Scientist: The target is a ricin B lectin domain-containing protein from Streptomycetaceae.

Target sequence: MFKKHAAKALATAAAVPALLIGFTGAAHADGTITWKNGTNDQCCFLGSQPGGGAVGASTVGWEWHDVQNSDGTWNEVDRFGRCLTGYGSQAYTENCNSGRDGTNSYERWREIYTGSGFKLQNVQSGGFLDWTGAYSLGSVYVNGTDYNNQNQRWY

Starting minibinder: LKLPKLGEPVLQRKIKDIKGRDIIVSLYEKDGLVYAIYADGKISVFVMKLDSPPYKHLKKTLEEA

This is the structural model for those sequences.
């Protein structure tokens, strides 16, 4: 079954790139998604903990709920109902606090299509979600430097 | 990631995600590392150091679950 808005103006057999099939102002409508880091074809996926706190890269797909704010930014809500948050160089999940109304930029992210995967930019700091390549919790963080690399790309 | 032979978990709990689906979380300690294995029809693995704040937090969360 086709998603209605993906088909309308752009999926009319137009040779429009995937972002027009993807959904509205973001590649992902509200719903379940995964974020695979670009450094590996088979793994690893942004993942979180049931009690909040440090995030890391899961060996298999890890569900997030992608919720768009009125200004076009996003909350990434994990399986336990907590929001992905950037503070300085740290990335973690915390209880979503009514900041989705525009008052909590730490929990808000820009999803920037790069032609190959997305950069996830924290609204508060302007830094980018990044993965060190390590399998430890805490290995996903916010990097203030915009690198043209696979570590800052999410698929 | 290739898992070592892990033996018995030090802690195992069944929790639910926000959609009400069961996740079995098993914590294994081996050679200074902790392997947190999440099973919900597929196997997700996270690694952390044995003496680390993330492990202390996760273990406490699961003990209270």
């Amino acid at each position: 079954m086709f998603k209605k808005h993906a088909a309308k103006a752009l999926a009319t057999a137009a040779a429009v790139p995937a972002l027009l099939i993807g959904f509205t102002g973001a590649a992902h409508a509200d719903g379940t998604i995964t974020w695979k880091n670009g450094t590996n074809d088979q793994c690893c996926f942004l993942g979180s903990q049931p009690g909040g706190g440090a995030v890391g890269a899961s060996t298999v797909g890890w569900e997030w709920h992608d919720v768009q704010n009125s200004d076009g930014t996003w909350n990434e809500v994990d399986r336990f109902g907590r929001c992905l948050t950037g503070y300085g160089s740290q990335a973690y999940t915390e209880n979503c606090n009514s900041g989705r109304d525009g008052t909590n930029s730490y929990e808000r992210w820009r999803e920037i299509y790069t032609g190959s995967g997305f950069k996830l930019q924290n609204v508060q700091s302007g830094g980018f979600l990044d993965w060190t390549g390590a399998y430890s919790l805490g290995s996903v963080y916010v990097n203030g430097t915009d690198y043209n690399n696979q570590n800052q790309r999410w698929y | 990631l290739k898992l070592p032979k892990l033996g018995e978990p030090v802690l195992q709990r069944k929790i639910k995600d926000i959609k009400g689906r069961d996740i079995i979380v098993s914590l294994y300690e081996k050679d200074g590392l902790v392997y947190a294995i999440y099973a919900d029809g597929k196997i997700s693995v996270f690694v952390m150091k044995l003496d680390s704040p993330p492990y202390k937090h996760l273990k406490k969360t699961l003990e209270e679950a």

Colleague: Every structure and outcome here is computed, with a model's assessment of the interface standing in for an assay.

Scientist: What does the binder edit Ile15→Pro do?

Colleague: Predicted binding is weaker. In the first strand, Ile15 rests against the target's Pro50 and Phe80, while proline only grazes Pro50. It probably covers too little of this nonpolar patch, and it also lacks the backbone NH that strands use for pairing.

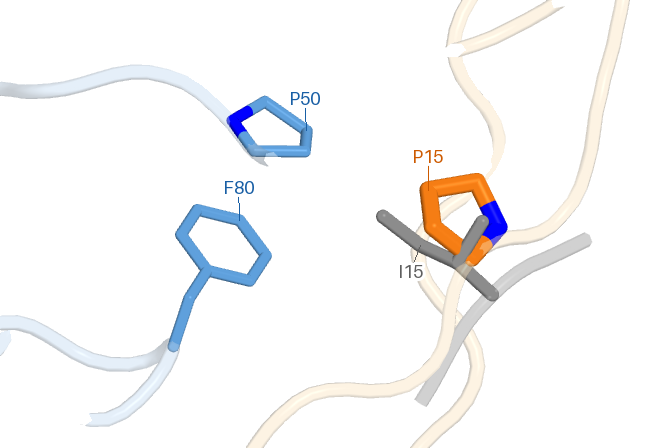
Ile15→Pro beside Pro50 and Phe80, with the old side chain gray, the new one orange and target residues blue. The close-ups each come from a single predicted structure, whose polar contacts are dashed; some don't hold up in repeat predictions, and the text doesn't count them.

Scientist: And Phe46→Val, in the fourth strand?

Colleague: The calculation disfavors it. The ring lies against the target's Gly47, Ser58, Trp62 and Leu137, and valine reaches only Leu137. The smaller side chain seems to leave this site underfilled.

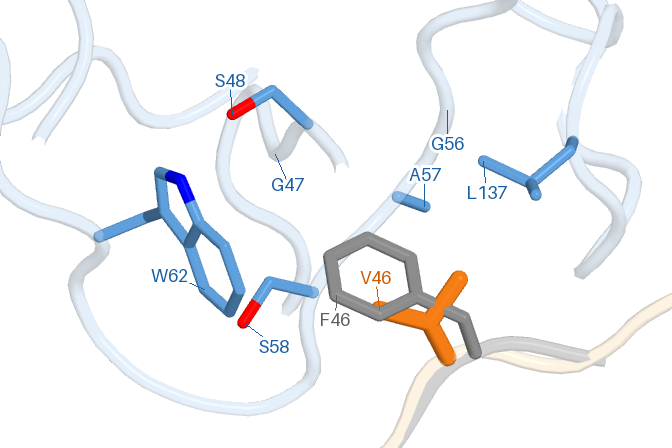
Phe46→Val near the target's Gly47, Ser58, Trp62 and Leu137.

Scientist: What about Asp17→Tyr?

Colleague: Predicted binding is much reduced. Tyrosine still touches the target's Arg79 but cannot replace aspartate's salt bridge to it. The binder's Lys19 and Arg21 also lose their salt bridges to the target's Glu63, and Lys19 its hydrogen bond to Thr32, suggesting that these polar contacts depend on one another.

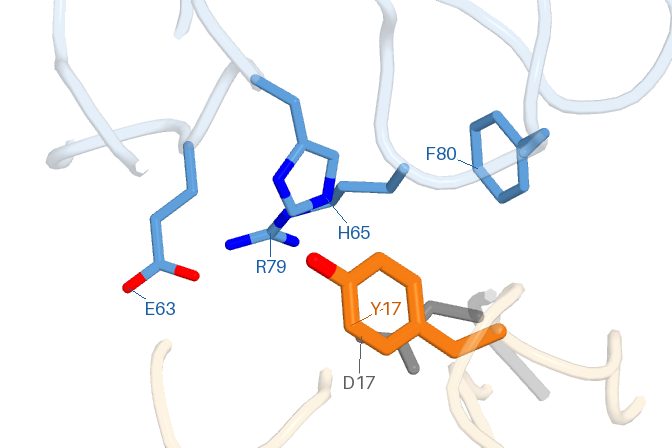
Asp17→Tyr with the target's Glu63, Arg79 and Phe80.

Scientist: How does Leu62→Lys fare in the helix?

Colleague: It is far inferior by the score, and the model cannot place the binder reliably. Leu62 only brushes the target's Pro50, so its interface contacts don't explain this. Perhaps it helps hold the binder's fold together.

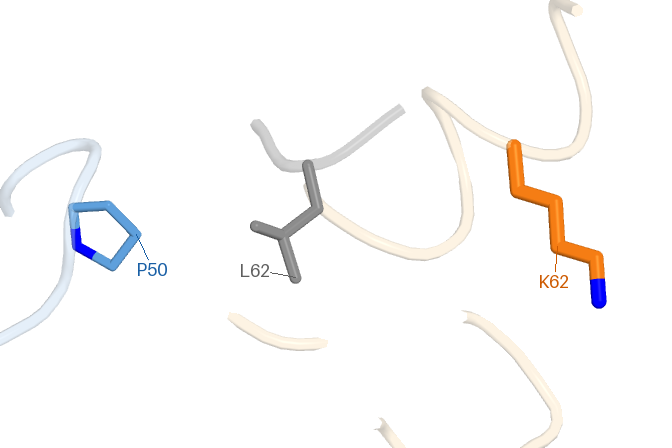
Leu62→Lys, overlaid on the earlier design's pose, near the target's Pro50.

Scientist: Suppose the edit is Arg21→Glu.

Colleague: Predicted binding is far weaker, with no dependable docking arrangement. Arg21 forms a salt bridge with the target's Glu63, although it also sits near the positive Arg79. Reversing the charge presumably turns attraction to Glu63 into repulsion.

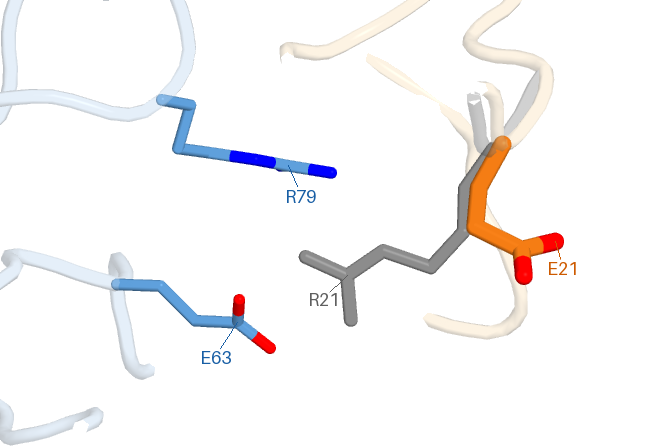
Arg21→Glu, overlaid on the earlier design's pose, with the target's Glu63 and Arg79.

Scientist: What happens with Ile15→Val?

Colleague: That is inferior by the score. Valine suits a strand, but with one carbon fewer it loses the target's Pro50 and only skims Phe80. Reach appears to matter here.

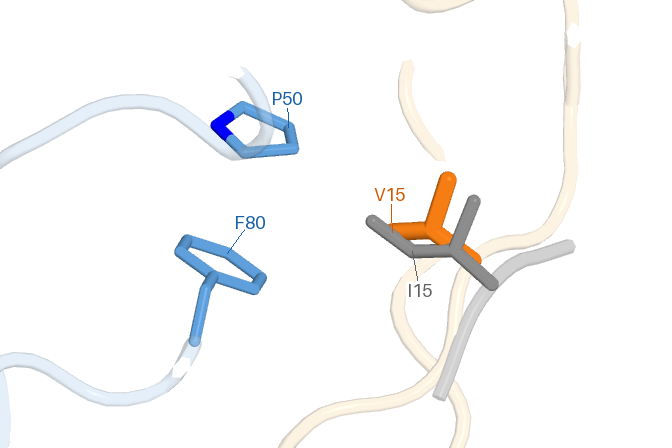
Ile15→Val beside the target's Pro50 and Phe80.

Scientist: And Phe46→Tyr?

Colleague: Predicted binding is much stronger, making this the incumbent. The ring now lies against the target's Gly56, Ala57 and Leu137, and the side chain hydrogen-bonds to the backbone of Ser48. Nearby, the binder's Val47 shifts a backbone hydrogen bond from the target's Leu137 to Ser136, which the binder's Met48 now touches too. The hydroxyl plausibly anchors the ring by satisfying a backbone polar group.

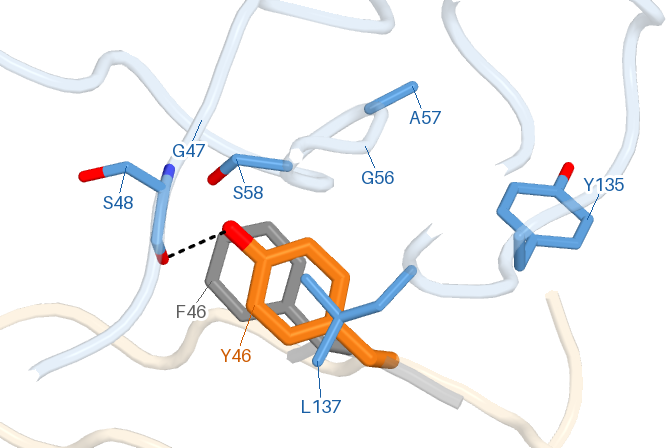
Phe46→Tyr among the target's Ser48, Gly56, Ala57 and Leu137.

Scientist: With Tyr46 in place, what does Leu1→Phe do?

Colleague: Predicted binding is reduced. At the binder's tip, leucine touches the target's Tyr135, and phenylalanine adds Thr59. However, the binder's Met48 loses contact with the target's Ser136, so the extra bulk may unsettle the neighboring fit.

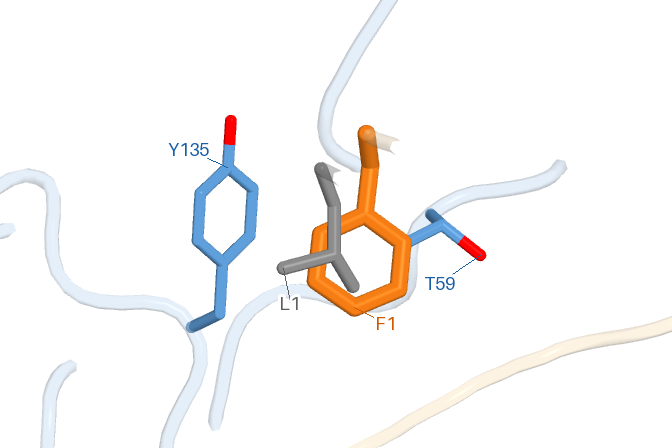
Leu1→Phe beside the target's Thr59 and Tyr135.

Scientist: How about the loop edit Asp40→Asn?

Colleague: The calculation strongly disfavors it. Asp40 makes a salt bridge with the target's Arg79, which neutral asparagine hardly contacts. The binder's Asp17 also ends up near the like-charged Glu63 of the target. Since the two side chains are so similar in shape, charge is probably what counts.

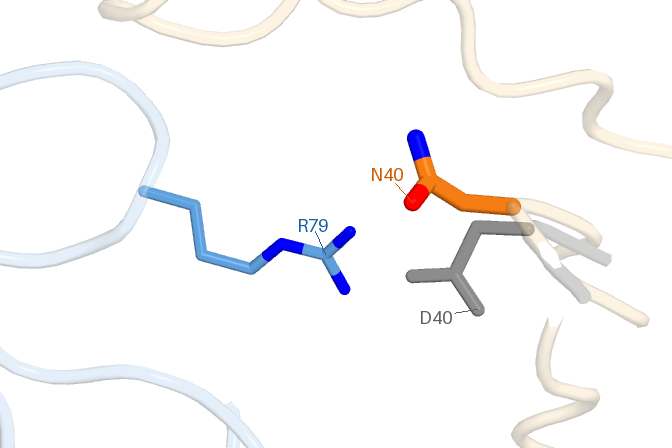
Asp40→Asn next to the target's Arg79.

Scientist: What comes of Met48→Leu?

Colleague: Predicted binding is much weaker. Methionine spans the target's Ser136 and Leu137, whereas leucine keeps only Leu137. The binder's Val47 loses its backbone hydrogen bond to Ser136, and its Pro54 loses the target's Ala54 and Leu137. A flexible, unbranched chain may fit this edge more easily.

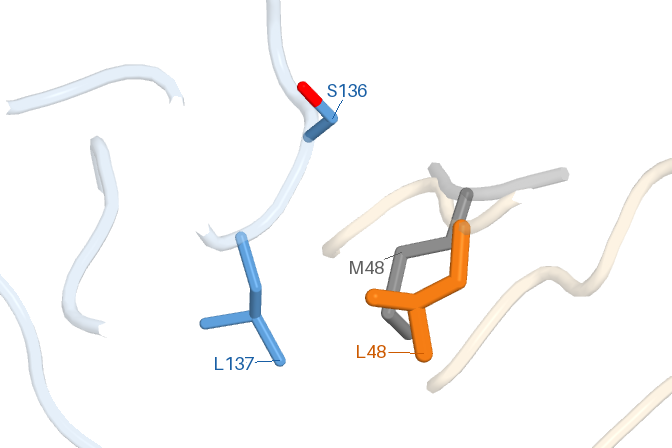
Met48→Leu with the target's Ser136 and Leu137.

Scientist: And Tyr38→Phe, in the third strand?

Colleague: Predicted binding is improved, so Phe38 joins Tyr46 in the incumbent. Both rings sit against the target's Pro50 and Trp62. The binder's Pro54 loses the target's Ala54, and its His57 loses a hydrogen bond to Gly51, so the contacts don't explain the gain. Possibly the hydroxyl was costly to bury without a partner on the target.

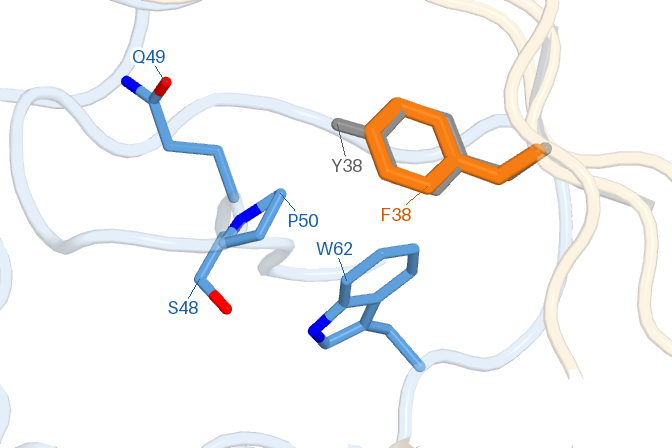
Tyr38→Phe beside the target's Pro50 and Trp62.

Scientist: From that design, what does Ile23→Pro give?

Colleague: A far inferior design by the score, with its placement on the target uncertain. Ile23 nestles against the target's Arg79 and Phe80. Proline likely gives up that packing and distorts the second strand as well.

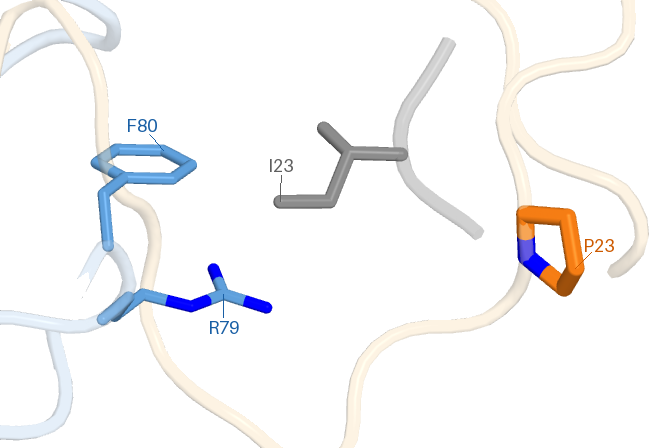
Ile23→Pro, overlaid on the earlier design's pose, near the target's Arg79 and Phe80.

Scientist: What about His57→Gln?

Colleague: Predicted binding is essentially unchanged, and the incumbent stays. Histidine hydrogen-bonds to the backbone of the target's Gly52, while glutamine makes only glancing contact with Gln49, Gly52 and Gly53. That bond seems dispensable.

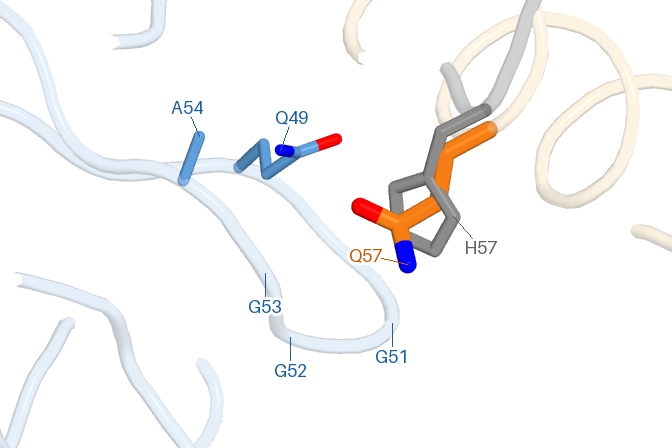
His57→Gln along the target's Gln49, Gly52 and Gly53.

Scientist: How does Tyr46→Leu compare?

Colleague: It is heavily disfavored by the calculation. Leucine touches the target's Trp62 and Leu137 but gives up Gly56, Ala57 and the hydrogen bond to Ser48. The binder's Ser44 and Val45 also lose hydrogen bonds to the target's Ser58 and Thr59. Being nonpolar is apparently not enough to seat this strand.

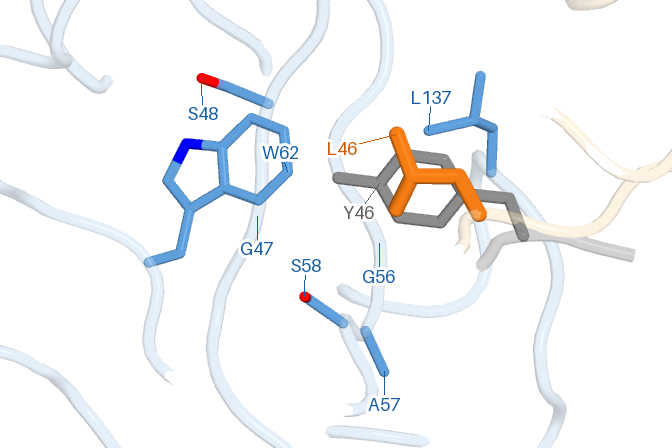
Tyr46→Leu near the target's Ser48, Gly56, Ala57, Trp62 and Leu137.

Scientist: And Pro54→Trp, in the helix?

Colleague: The score is about level, so proline stays. Tryptophan keeps the contact with the target's Leu137, adds Ala54 and Gly138, and hydrogen-bonds to the Leu137 backbone. These extra contacts bring no predicted benefit, for reasons they don't reveal.

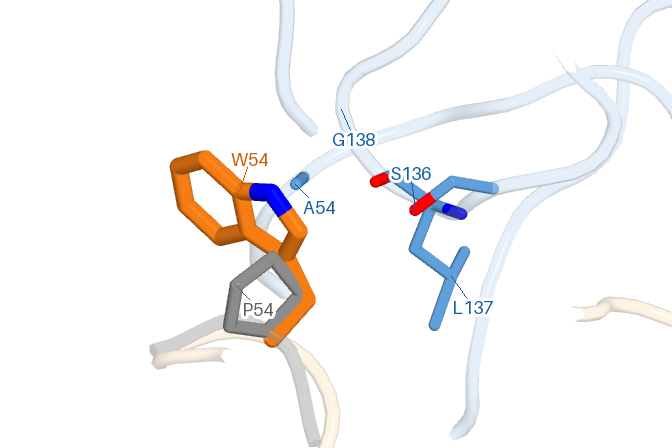
Pro54→Trp with the target's Ala54, Leu137 and Gly138.

Scientist: What does Ile15→Leu do?

Colleague: Predicted binding is about the same, and isoleucine is kept. Leucine lets go of the target's Phe80 but stays firmly against Pro50, which neither proline nor valine does. A nonpolar chain long enough to do that may suffice.

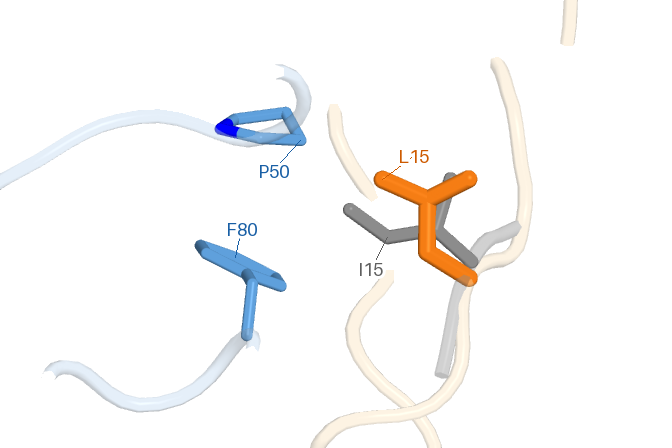
Ile15→Leu beside the target's Pro50 and Phe80.

Scientist: What if the edit is Tyr46→Phe?

Colleague: Predicted binding is weaker. Phenylalanine keeps the target's Gly56, Ala57 and Leu137 and adds Gly47, Ser58 and Trp62, but it cannot hydrogen-bond to Ser48. Only the hydroxyl differs, which supports the idea that this bond is worth more than the broader packing.

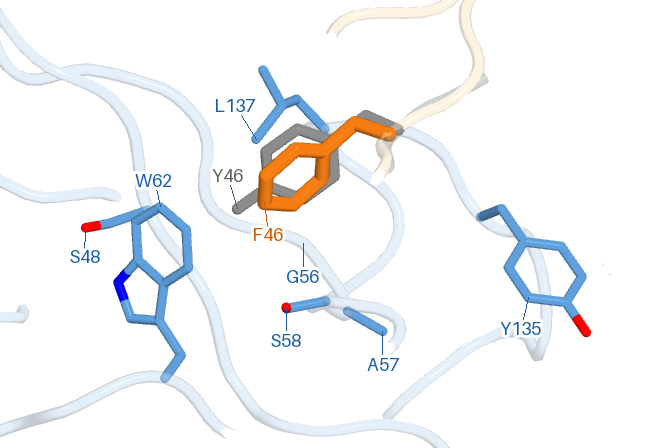
Tyr46→Phe among the target's Ser48, Gly56, Ala57, Ser58, Trp62 and Leu137.

Scientist: And Tyr46→Glu?

Colleague: Predicted binding is greatly reduced. Glutamate does hydrogen-bond to the backbone of the target's Ser48, but the ring's packing is gone. The binder's Val47 also trades its backbone bonds to the target's Tyr135 and Ser136 for one to Leu137. The site seems to want the ring and polar tip together, and burying a charge probably adds a cost.

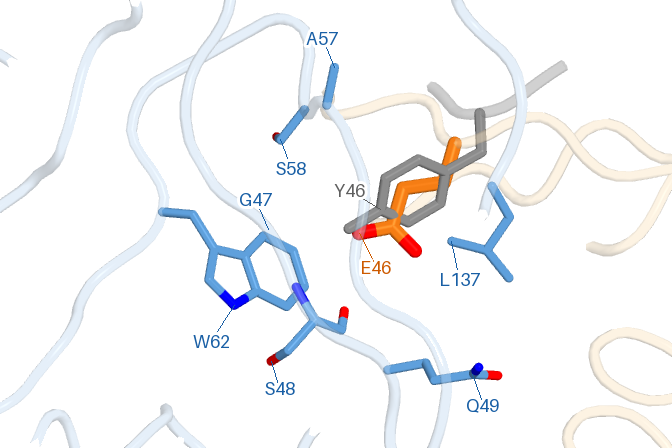
Tyr46→Glu near the target's Ser48, Ala57, Trp62 and Leu137.

Scientist: Which design comes out best overall?

Colleague: The one carrying Phe46→Tyr and Tyr38→Phe. It is far superior to the start by the score, and its interface is predicted with confidence.

Final sequence: LKLPKLGEPVLQRKIKDIKGRDIIVSLYEKDGLVYAIFADGKISVYVMKLDSPPYKHLKKTLEEA

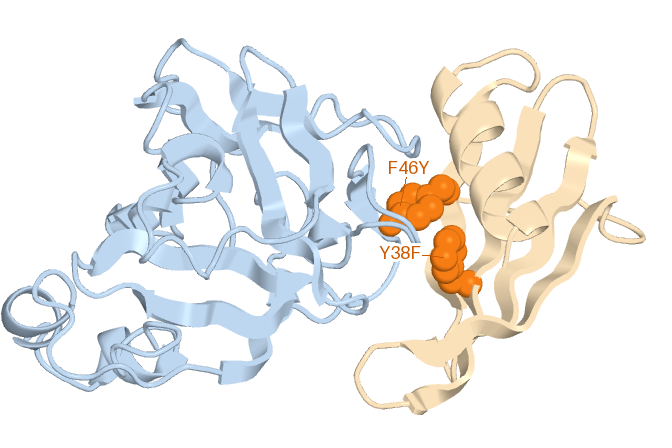
The final complex, with the target pale blue, the binder pale orange and the side chains that differ from the start as orange spheres.

Scientist: So what does this target want from a binder?

Colleague: Along the binder's fourth strand, the predictions favor tyrosine at 46, with its ring against the target's Gly56, Ala57 and Leu137 and its hydroxyl at the Ser48 backbone. Beside it, the binder's Val47 pairs with the backbone of the target's Tyr135 and Ser136, and methionine is preferred to leucine at 48.

Around the target's Pro50, Trp62 and Phe80, they favor nonpolar binder side chains: phenylalanine at 38, isoleucine or leucine at 15, and isoleucine at 23. They also favor matched charges, with the binder's Asp17 and Asp40 facing the target's Arg79, and its Lys19 and Arg21 facing Glu63.

They disfavor removing or reversing the charges at binder positions 17, 21 and 40, putting proline in the strands at 15 or 23, shortening the side chain at 15 or losing the ring at 46. Phenylalanine at 1 and lysine at 62 are disfavored too. Positions 54 and 57 tolerate the edits tried, but extra contacts alone do not ensure stronger predicted binding.